The starting design was a 126-residue nanobody set against an FHA domain-containing protein from the TACK group, with CDR3 supplying most of the interface. All structures and binding outcomes described here were computed by a predictive model, and none was measured.

Target: MVKVKCPYCNYEFDYDPHNPYCPNCGSVVPPPSQPQQQPQATPQQPTSQPRLAASRYVIYAVKQDGSRGKVAEVVEGGPEVVLGRYELYSYAWRDPDTISRVHVRFVVRNGKLYVRDDGSINGTYIDGQDIRGKGEVELPPGKEALLVNPKAPVIKLVAEPI

Starting nanobody: EVQLQASGGGLVQAGGSLRLSCAASGRTFGINMMAWFRQAPGKEREFVTAIFLETGSTSYTDSVKGRFTISRDNAKNTVYLEMNSLKPEDTAVYYCATRFGGIGLSARDADNLDYWGQGTQVTVSS

Modelled complex:
Amino acid sequence: MVKVKCPYCNYEFDYDPHNPYCPNCGSVVPPPSQPQQQPQATPQQPTSQPRLAASRYVIYAVKQDGSRGKVAEVVEGGPEVVLGRYELYSYAWRDPDTISRVHVRFVVRNGKLYVRDDGSINGTYIDGQDIRGKGEVELPPGKEALLVNPKAPVIKLVAEPI
Amino acid sequence: EVQLQASGGGLVQAGGSLRLSCAASGRTFGINMMAWFRQAPGKEREFVTAIFLETGSTSYTDSVKGRFTISRDNAKNTVYLEMNSLKPEDTAVYYCATRFGGIGLSARDADNLDYWGQGTQVTVSS
Repeated sequence: MVKVKCPYCNYEFDYDPHNPYCPNCGSVVPPPSQPQQQPQATPQQPTSQPRLAASRYVIYAVKQDGSRGKVAEVVEGGPEVVLGRYELYSYAWRDPDTISRVHVRFVVRNGKLYVRDDGSINGTYIDGQDIRGKGEVELPPGKEALLVNPKAPVIKLVAEPI
Repeated sequence: EVQLQASGGGLVQAGGSLRLSCAASGRTFGINMMAWFRQAPGKEREFVTAIFLETGSTSYTDSVKGRFTISRDNAKNTVYLEMNSLKPEDTAVYYCATRFGGIGLSARDADNLDYWGQGTQVTVSS
């Protein structure tokens, strides 16, 4: 068996091609590289300065009673995270079918969390402004991203660094 | 709001078997996994097993491997835990739990599971 690292949660486990799922978070993990596509576990790290640990953010959906559910973790250098109706339906304050199936995308760059509206039908709003078509917009810790309707939101997202 | 109902606990002799059930109702759209945790008196709640519902992938804590089997009936929104070769150390309240989304979040960490059923007591006597 070959050890692999989950690209979403960084959990190391023995890869099984008959069960290619991370036992820690459930994500599908690609098969290990062949020798011609070897992992870059190389001694040629550019090492003139020590590297900081990758920044991480947890994305919460805020429920109508004020409690929070964790819906994702986004890690610098890791995959971008897409959230939509499947992930967010149970957190909706109202009208959950108005959430697009592919609604928002999160990424961490230079220690900061960014959100992009990924072509939603009804929009994503930060500080009352529709961010559709505006590319990546920073979402600082505790700032709200509201989905669908800025005055009567369907989903409220906040993020915190960890 | 999703609601989880755990059942099937009881008193059993060491070496015996029990089958626990966890039924989900209410807002079940988007449930992607179910986990069992247990808590013995005076101890931290600990991970027992999980199943990821889309893939059928399972994981188990080491102390129950080979003795416990988690399975699902997606048509009934129900997950089962078959517990065999029970030991006194398995005595605990067993809780089922779930979450929505969870991308990149360990299912083995209770803090990453937002919805919890009422517990069901399992007592294994020697």

Numbering runs sequentially along each chain, without an antibody scheme. In CDR3, G102 and I103 formed backbone hydrogen bonds with the target strand spanning K70 to E73, and L105 lay against that strand. Binder S106 and A107 bonded to N24 in a target loop, while F100 rested on the target's helical S90 and Y91. From the flanks, F29 of CDR1 met target R85, Y86 and Y89, and F52 of CDR2 covered target C25 and G26. Each step mutated the best design so far, called the template.

Step 1, F52L/D114N, was strongly disfavored by the calculation. Binder F52 had covered the target loop, and D114 had hydrogen-bonded to target Y91 and the K70 backbone. The variant gave up an aromatic ring and a negative charge together, and it could not be placed reliably, so neither loss could be singled out.

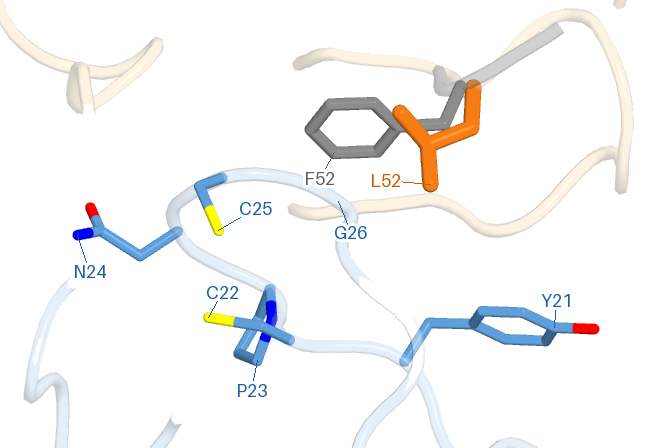
F52L overlaid on the template pose near target Y21 to G26, with the old side chain gray, the new one orange and target residues blue. Only one of the repeated predictions is pictured each time, with dashes for its possible hydrogen bonds; the text counts only contacts that most of the models share.

In step 2, F29I/G104A was expected to reduce affinity sharply. Binder F29 had leaned on target Y86 and Y89, while G104 just grazed target Y8, C9, C25 and E73. No dependable pose emerged. Losing aromatic contact or adding a methyl group in a tight space could each have been responsible.

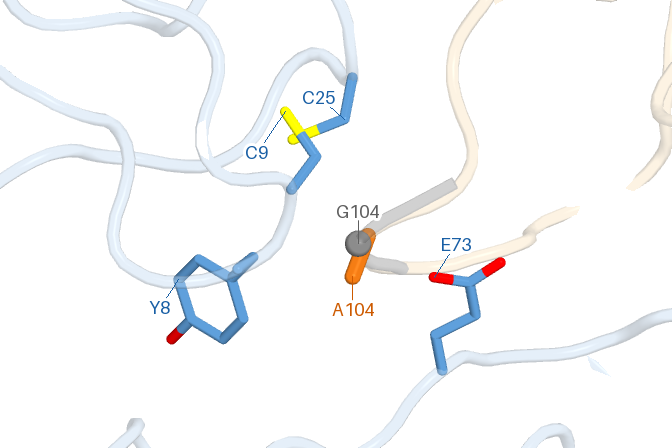
G104A beside target Y8, C9, C25 and E73.

Step 3 introduced G101I/D111S, which was expected to enhance affinity. Where glycine had only brushed the target, I101 packed against its helical Y86 and E87, and S111 gained a hydrogen bond to target K70. Binder I103 also reached target E87, although F29 left target R85 and Y86 and G102 lost its bond to target V71. The new contacts plausibly outweighed those losses. This variant became the template.

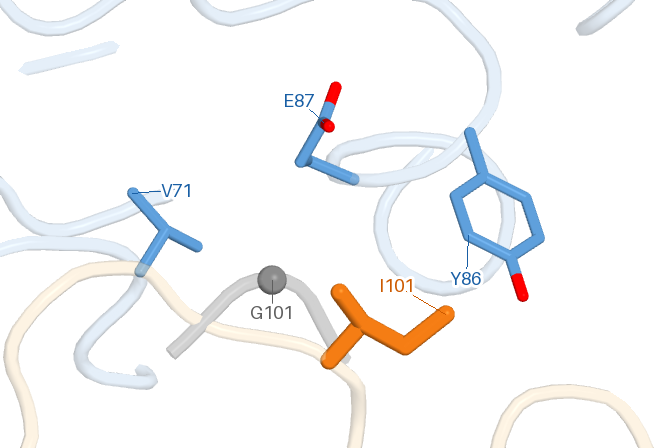
G101I with target V71, Y86 and E87.

The calculation favored I101P/D114A in step 4. Binder P101 kept the contact with target Y86 but not E87. D114 had by then been only skimming target Y91, so little was lost when alanine made no lasting contact, and binder A107 gained a further backbone hydrogen bond to target N24. Proline restricts the backbone and may have steadied CDR3, though its effect was not isolated. Both mutations were carried forward.

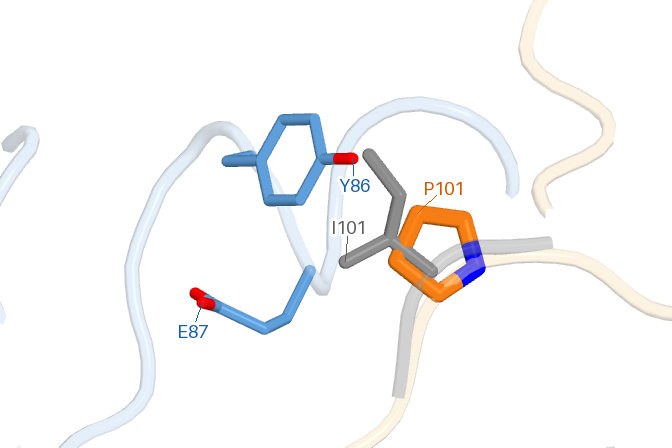
I101P next to target Y86 and E87.

Step 5, I103L/A107V, was expected to reduce affinity, and the template stayed. L103 preserved the backbone pairing with the target strand, but its side chain traded target Y8 and V81 for A72 and L83. V107 packed against target N24 while losing the extra hydrogen bond. Leucine branches farther from the backbone than isoleucine, which may have suited this surface less well.

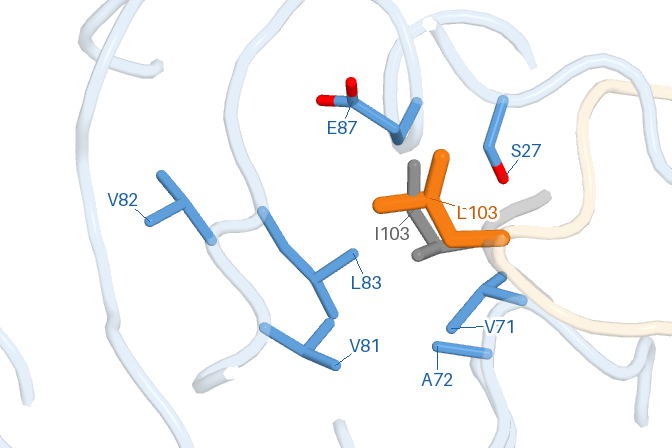
I103L among target V71, A72, V81, L83 and E87.

For T55Y/G102K, step 6, a large reduction in affinity was expected. Binder T55 had touched target Y21 and bonded through its backbone to N19, while G102 sat lightly against target C25 and V71. Both replacements were much larger, so crowding was possible, but there was no trustworthy pose to confirm it.

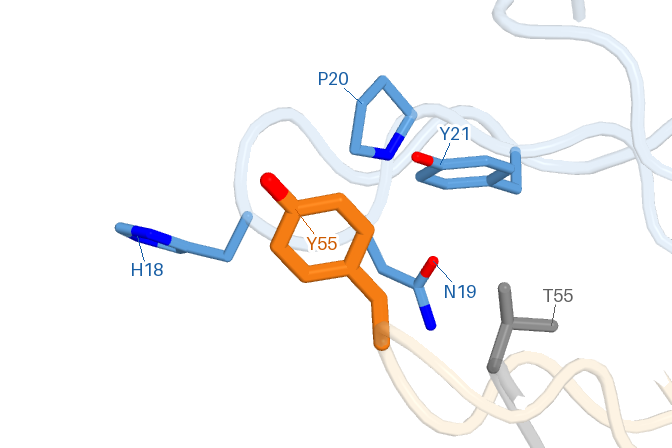
T55Y beside target H18, N19, P20 and Y21.

Step 7 tried N32E/N112W, which the calculation heavily disfavored. Binder N32 had scarcely met target Y86, whereas N112 had hydrogen-bonded to target K70. A tryptophan side chain cannot accept that bond as an amide does, though the variant's placement was too uncertain to assign a cause.

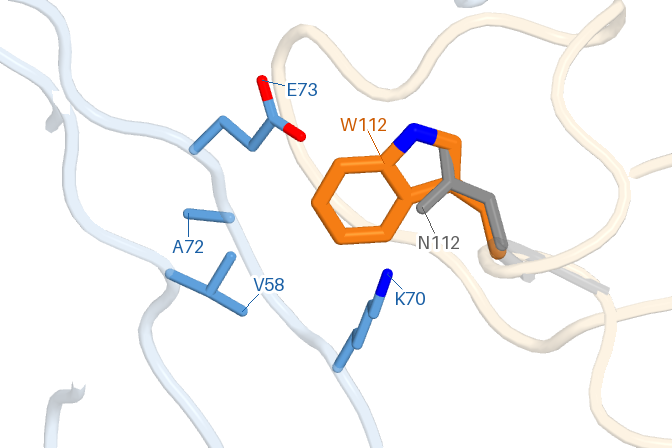
N112W overlaid on the template pose near target V58, K70, A72 and E73.

In step 8, S59H/S106T was disfavored by the calculation. H59 lay against target Y11 and P23 but lacked serine's hydrogen bond to the P23 backbone, and T106 no longer bonded to target N24. Binder T55 and S57 also lost their bonds to target N19. This target loop appeared to reward well-placed hydrogen bonds over added bulk.

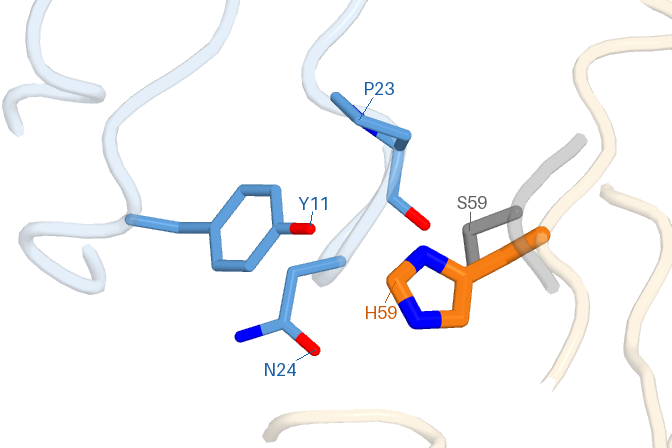
S59H with target Y11, P23 and N24.

P101F/L105F, step 9, was expected to reduce affinity greatly. F101 reached beyond target Y86 to G26, E87 and Y91, but F105 kept only target K70, giving up V71 and A72. Binder I103 lost its backbone bond to target E73 and its contact with V81. The gains near the helix apparently could not repay a looser fit along the strand.

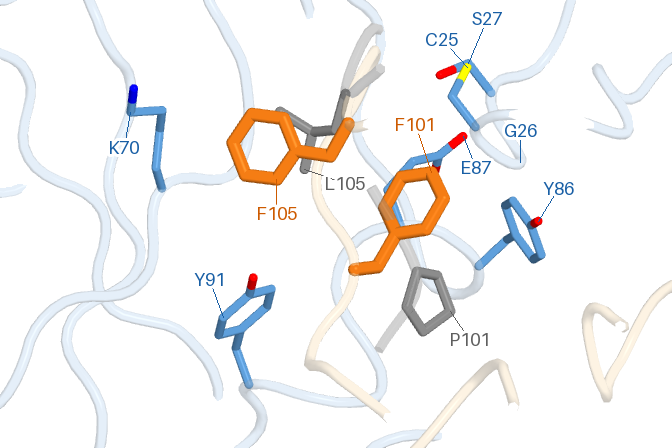
P101F and L105F with target G26, K70, Y86, E87 and Y91.

The calculation strongly disfavored I103T/R108G in step 10. Binder I103 had nestled against target Y8, V81 and E87, and in the template R108 lay on target Y11 and hydrogen-bonded to Y11 and N24. No convincing complex was predicted, perhaps because threonine offered less nonpolar surface while glycine removed the arginine side chain entirely.

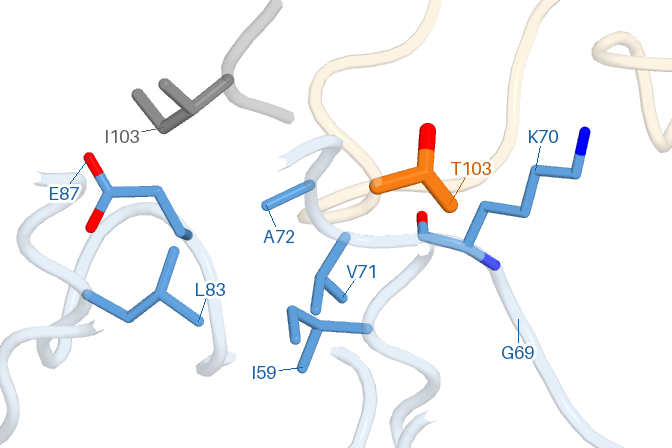
I103T overlaid on the template pose near target K70, V71, A72, L83 and E87.

With T55H/G104S in step 11, expected affinity was much reduced. S104 packed against target Y8 and E73 and bonded to the Y8 backbone, where glycine had made only glancing contact. H55 stayed on target Y21 but lost the bond to N19, and binder A107 lost its extra bond to target N24. These mixed changes did not clearly explain so large a drop.

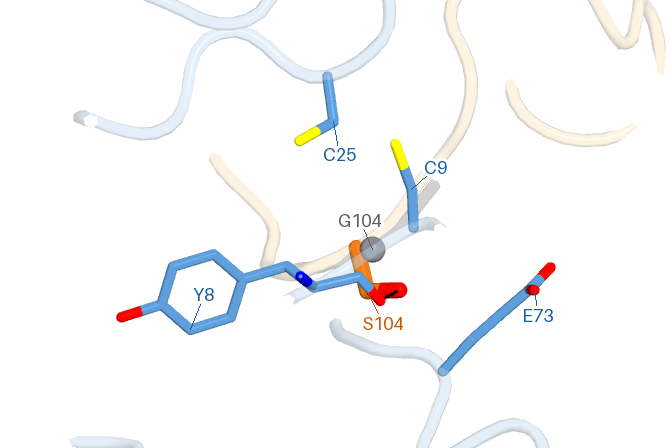
G104S among target Y8, C9, C25 and E73.

Step 12, I103M/L105N, was also strongly disfavored by the calculation. Both original side chains were branched and hydrophobic, with L105 lying along target K70, V71 and A72. A flexible methionine and a polar asparagine may have fitted the strand poorly, although the model settled on no reliable arrangement.

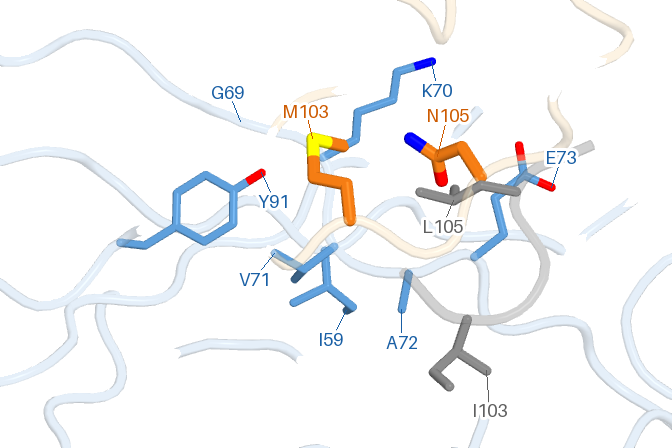
I103M and L105N overlaid on the template pose near target G69 to E73 and Y91.

Step 13 brought E54D/P101G, expected to reduce affinity substantially. D54 gained a hydrogen bond to target Y86, while G101 lost proline's packing there. Binder F29 returned to target Y86 and G102 to V71, but T55 and S57 let go of target N19. The result was consistent with a benefit from proline's rigidity, without separating that from the CDR2 mutation.

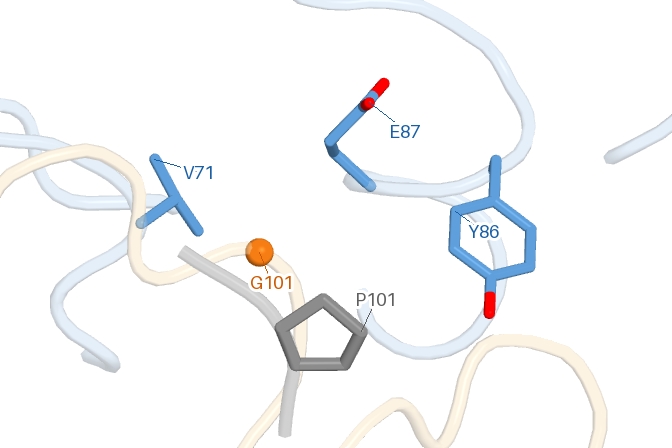
P101G near target V71, Y86 and E87.

In step 14, the calculation disfavored S106I/N112G by a wide margin. The mutations removed the side chains that had hydrogen-bonded to target N24 and K70, respectively. The variant had no credible pose, possibly because it lost polar anchors on both loop and strand.

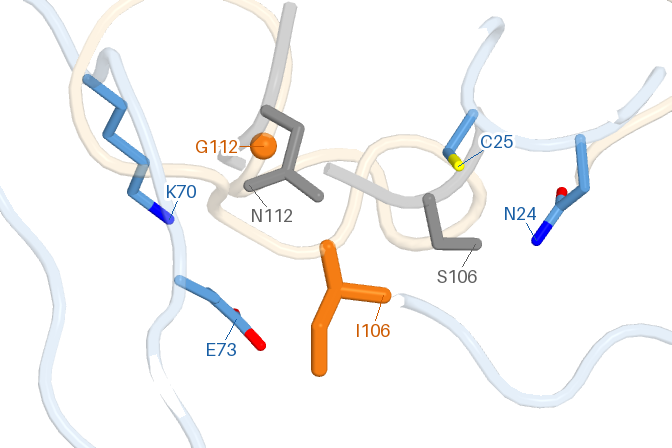
S106I and N112G overlaid on the template pose near target N24, C25, K70 and E73.

Step 15, S57G/A107V, left expected affinity about unchanged, and the template was kept. G57 lost serine's bond to target N19 and most of its contact with P23, while V107 again exchanged a hydrogen bond for packing on target N24. Since valine was tolerated here, I103L was the likelier cause of the decline in step 5.

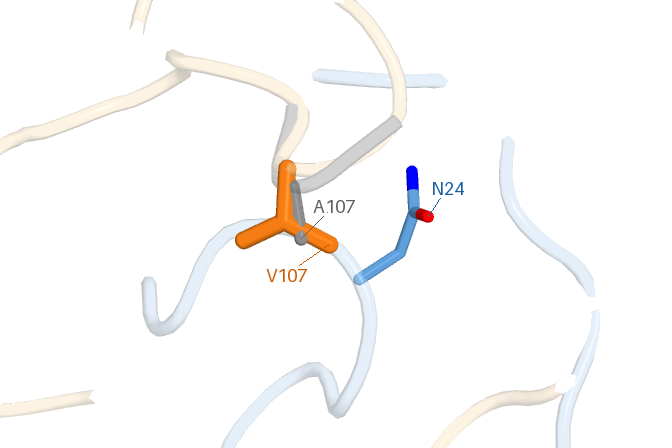
A107V beside target N24.

The best design overall was the template from step 4, which differed from the start by G101P/D111S/D114A. The calculation favored it greatly over the starting nanobody, and its interface was predicted with confidence.

Final nanobody: EVQLQASGGGLVQAGGSLRLSCAASGRTFGINMMAWFRQAPGKEREFVTAIFLETGSTSYTDSVKGRFTISRDNAKNTVYLEMNSLKPEDTAVYYCATRFPGIGLSARDASNLAYWGQGTQVTVSS

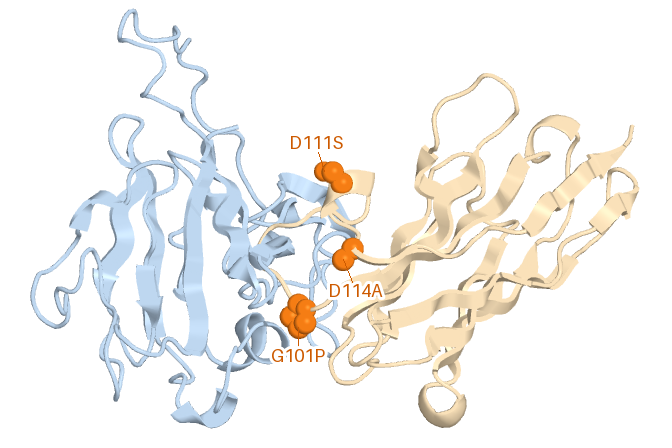
The final complex, with the target pale blue, the binder pale orange and side chains that differ from the start as orange spheres.

The predictions favored a binder that held the target's strand, loop and helix together. Along the strand, they preferred isoleucine at binder position 103, its backbone paired with target V71 and E73, and an aliphatic leucine at 105, with polar S111 and N112 bonding to target K70. On the target loop from N19 to G26, the favored design used aromatic F52, small hydroxyl-bearing residues at 55, 59 and 106, and hydrogen bonds from R99, R108 and the A107 backbone. At the helix, it placed aromatic F29 and F100 and a compact proline at 101. Binder position 114 needed no contact, and 57 and 107 tolerated a joint change.

Because mutations came in pairs, the warnings for individual positions remained inferences. The predictions went against variants that put side chains on binder G102 or G104, enlarged T55, reshaped I103 or L105, or removed the hydrogen-bonding groups at 106, 108 or 112. New contacts did not rescue variants that loosened the hydrophobic fit along the target strand.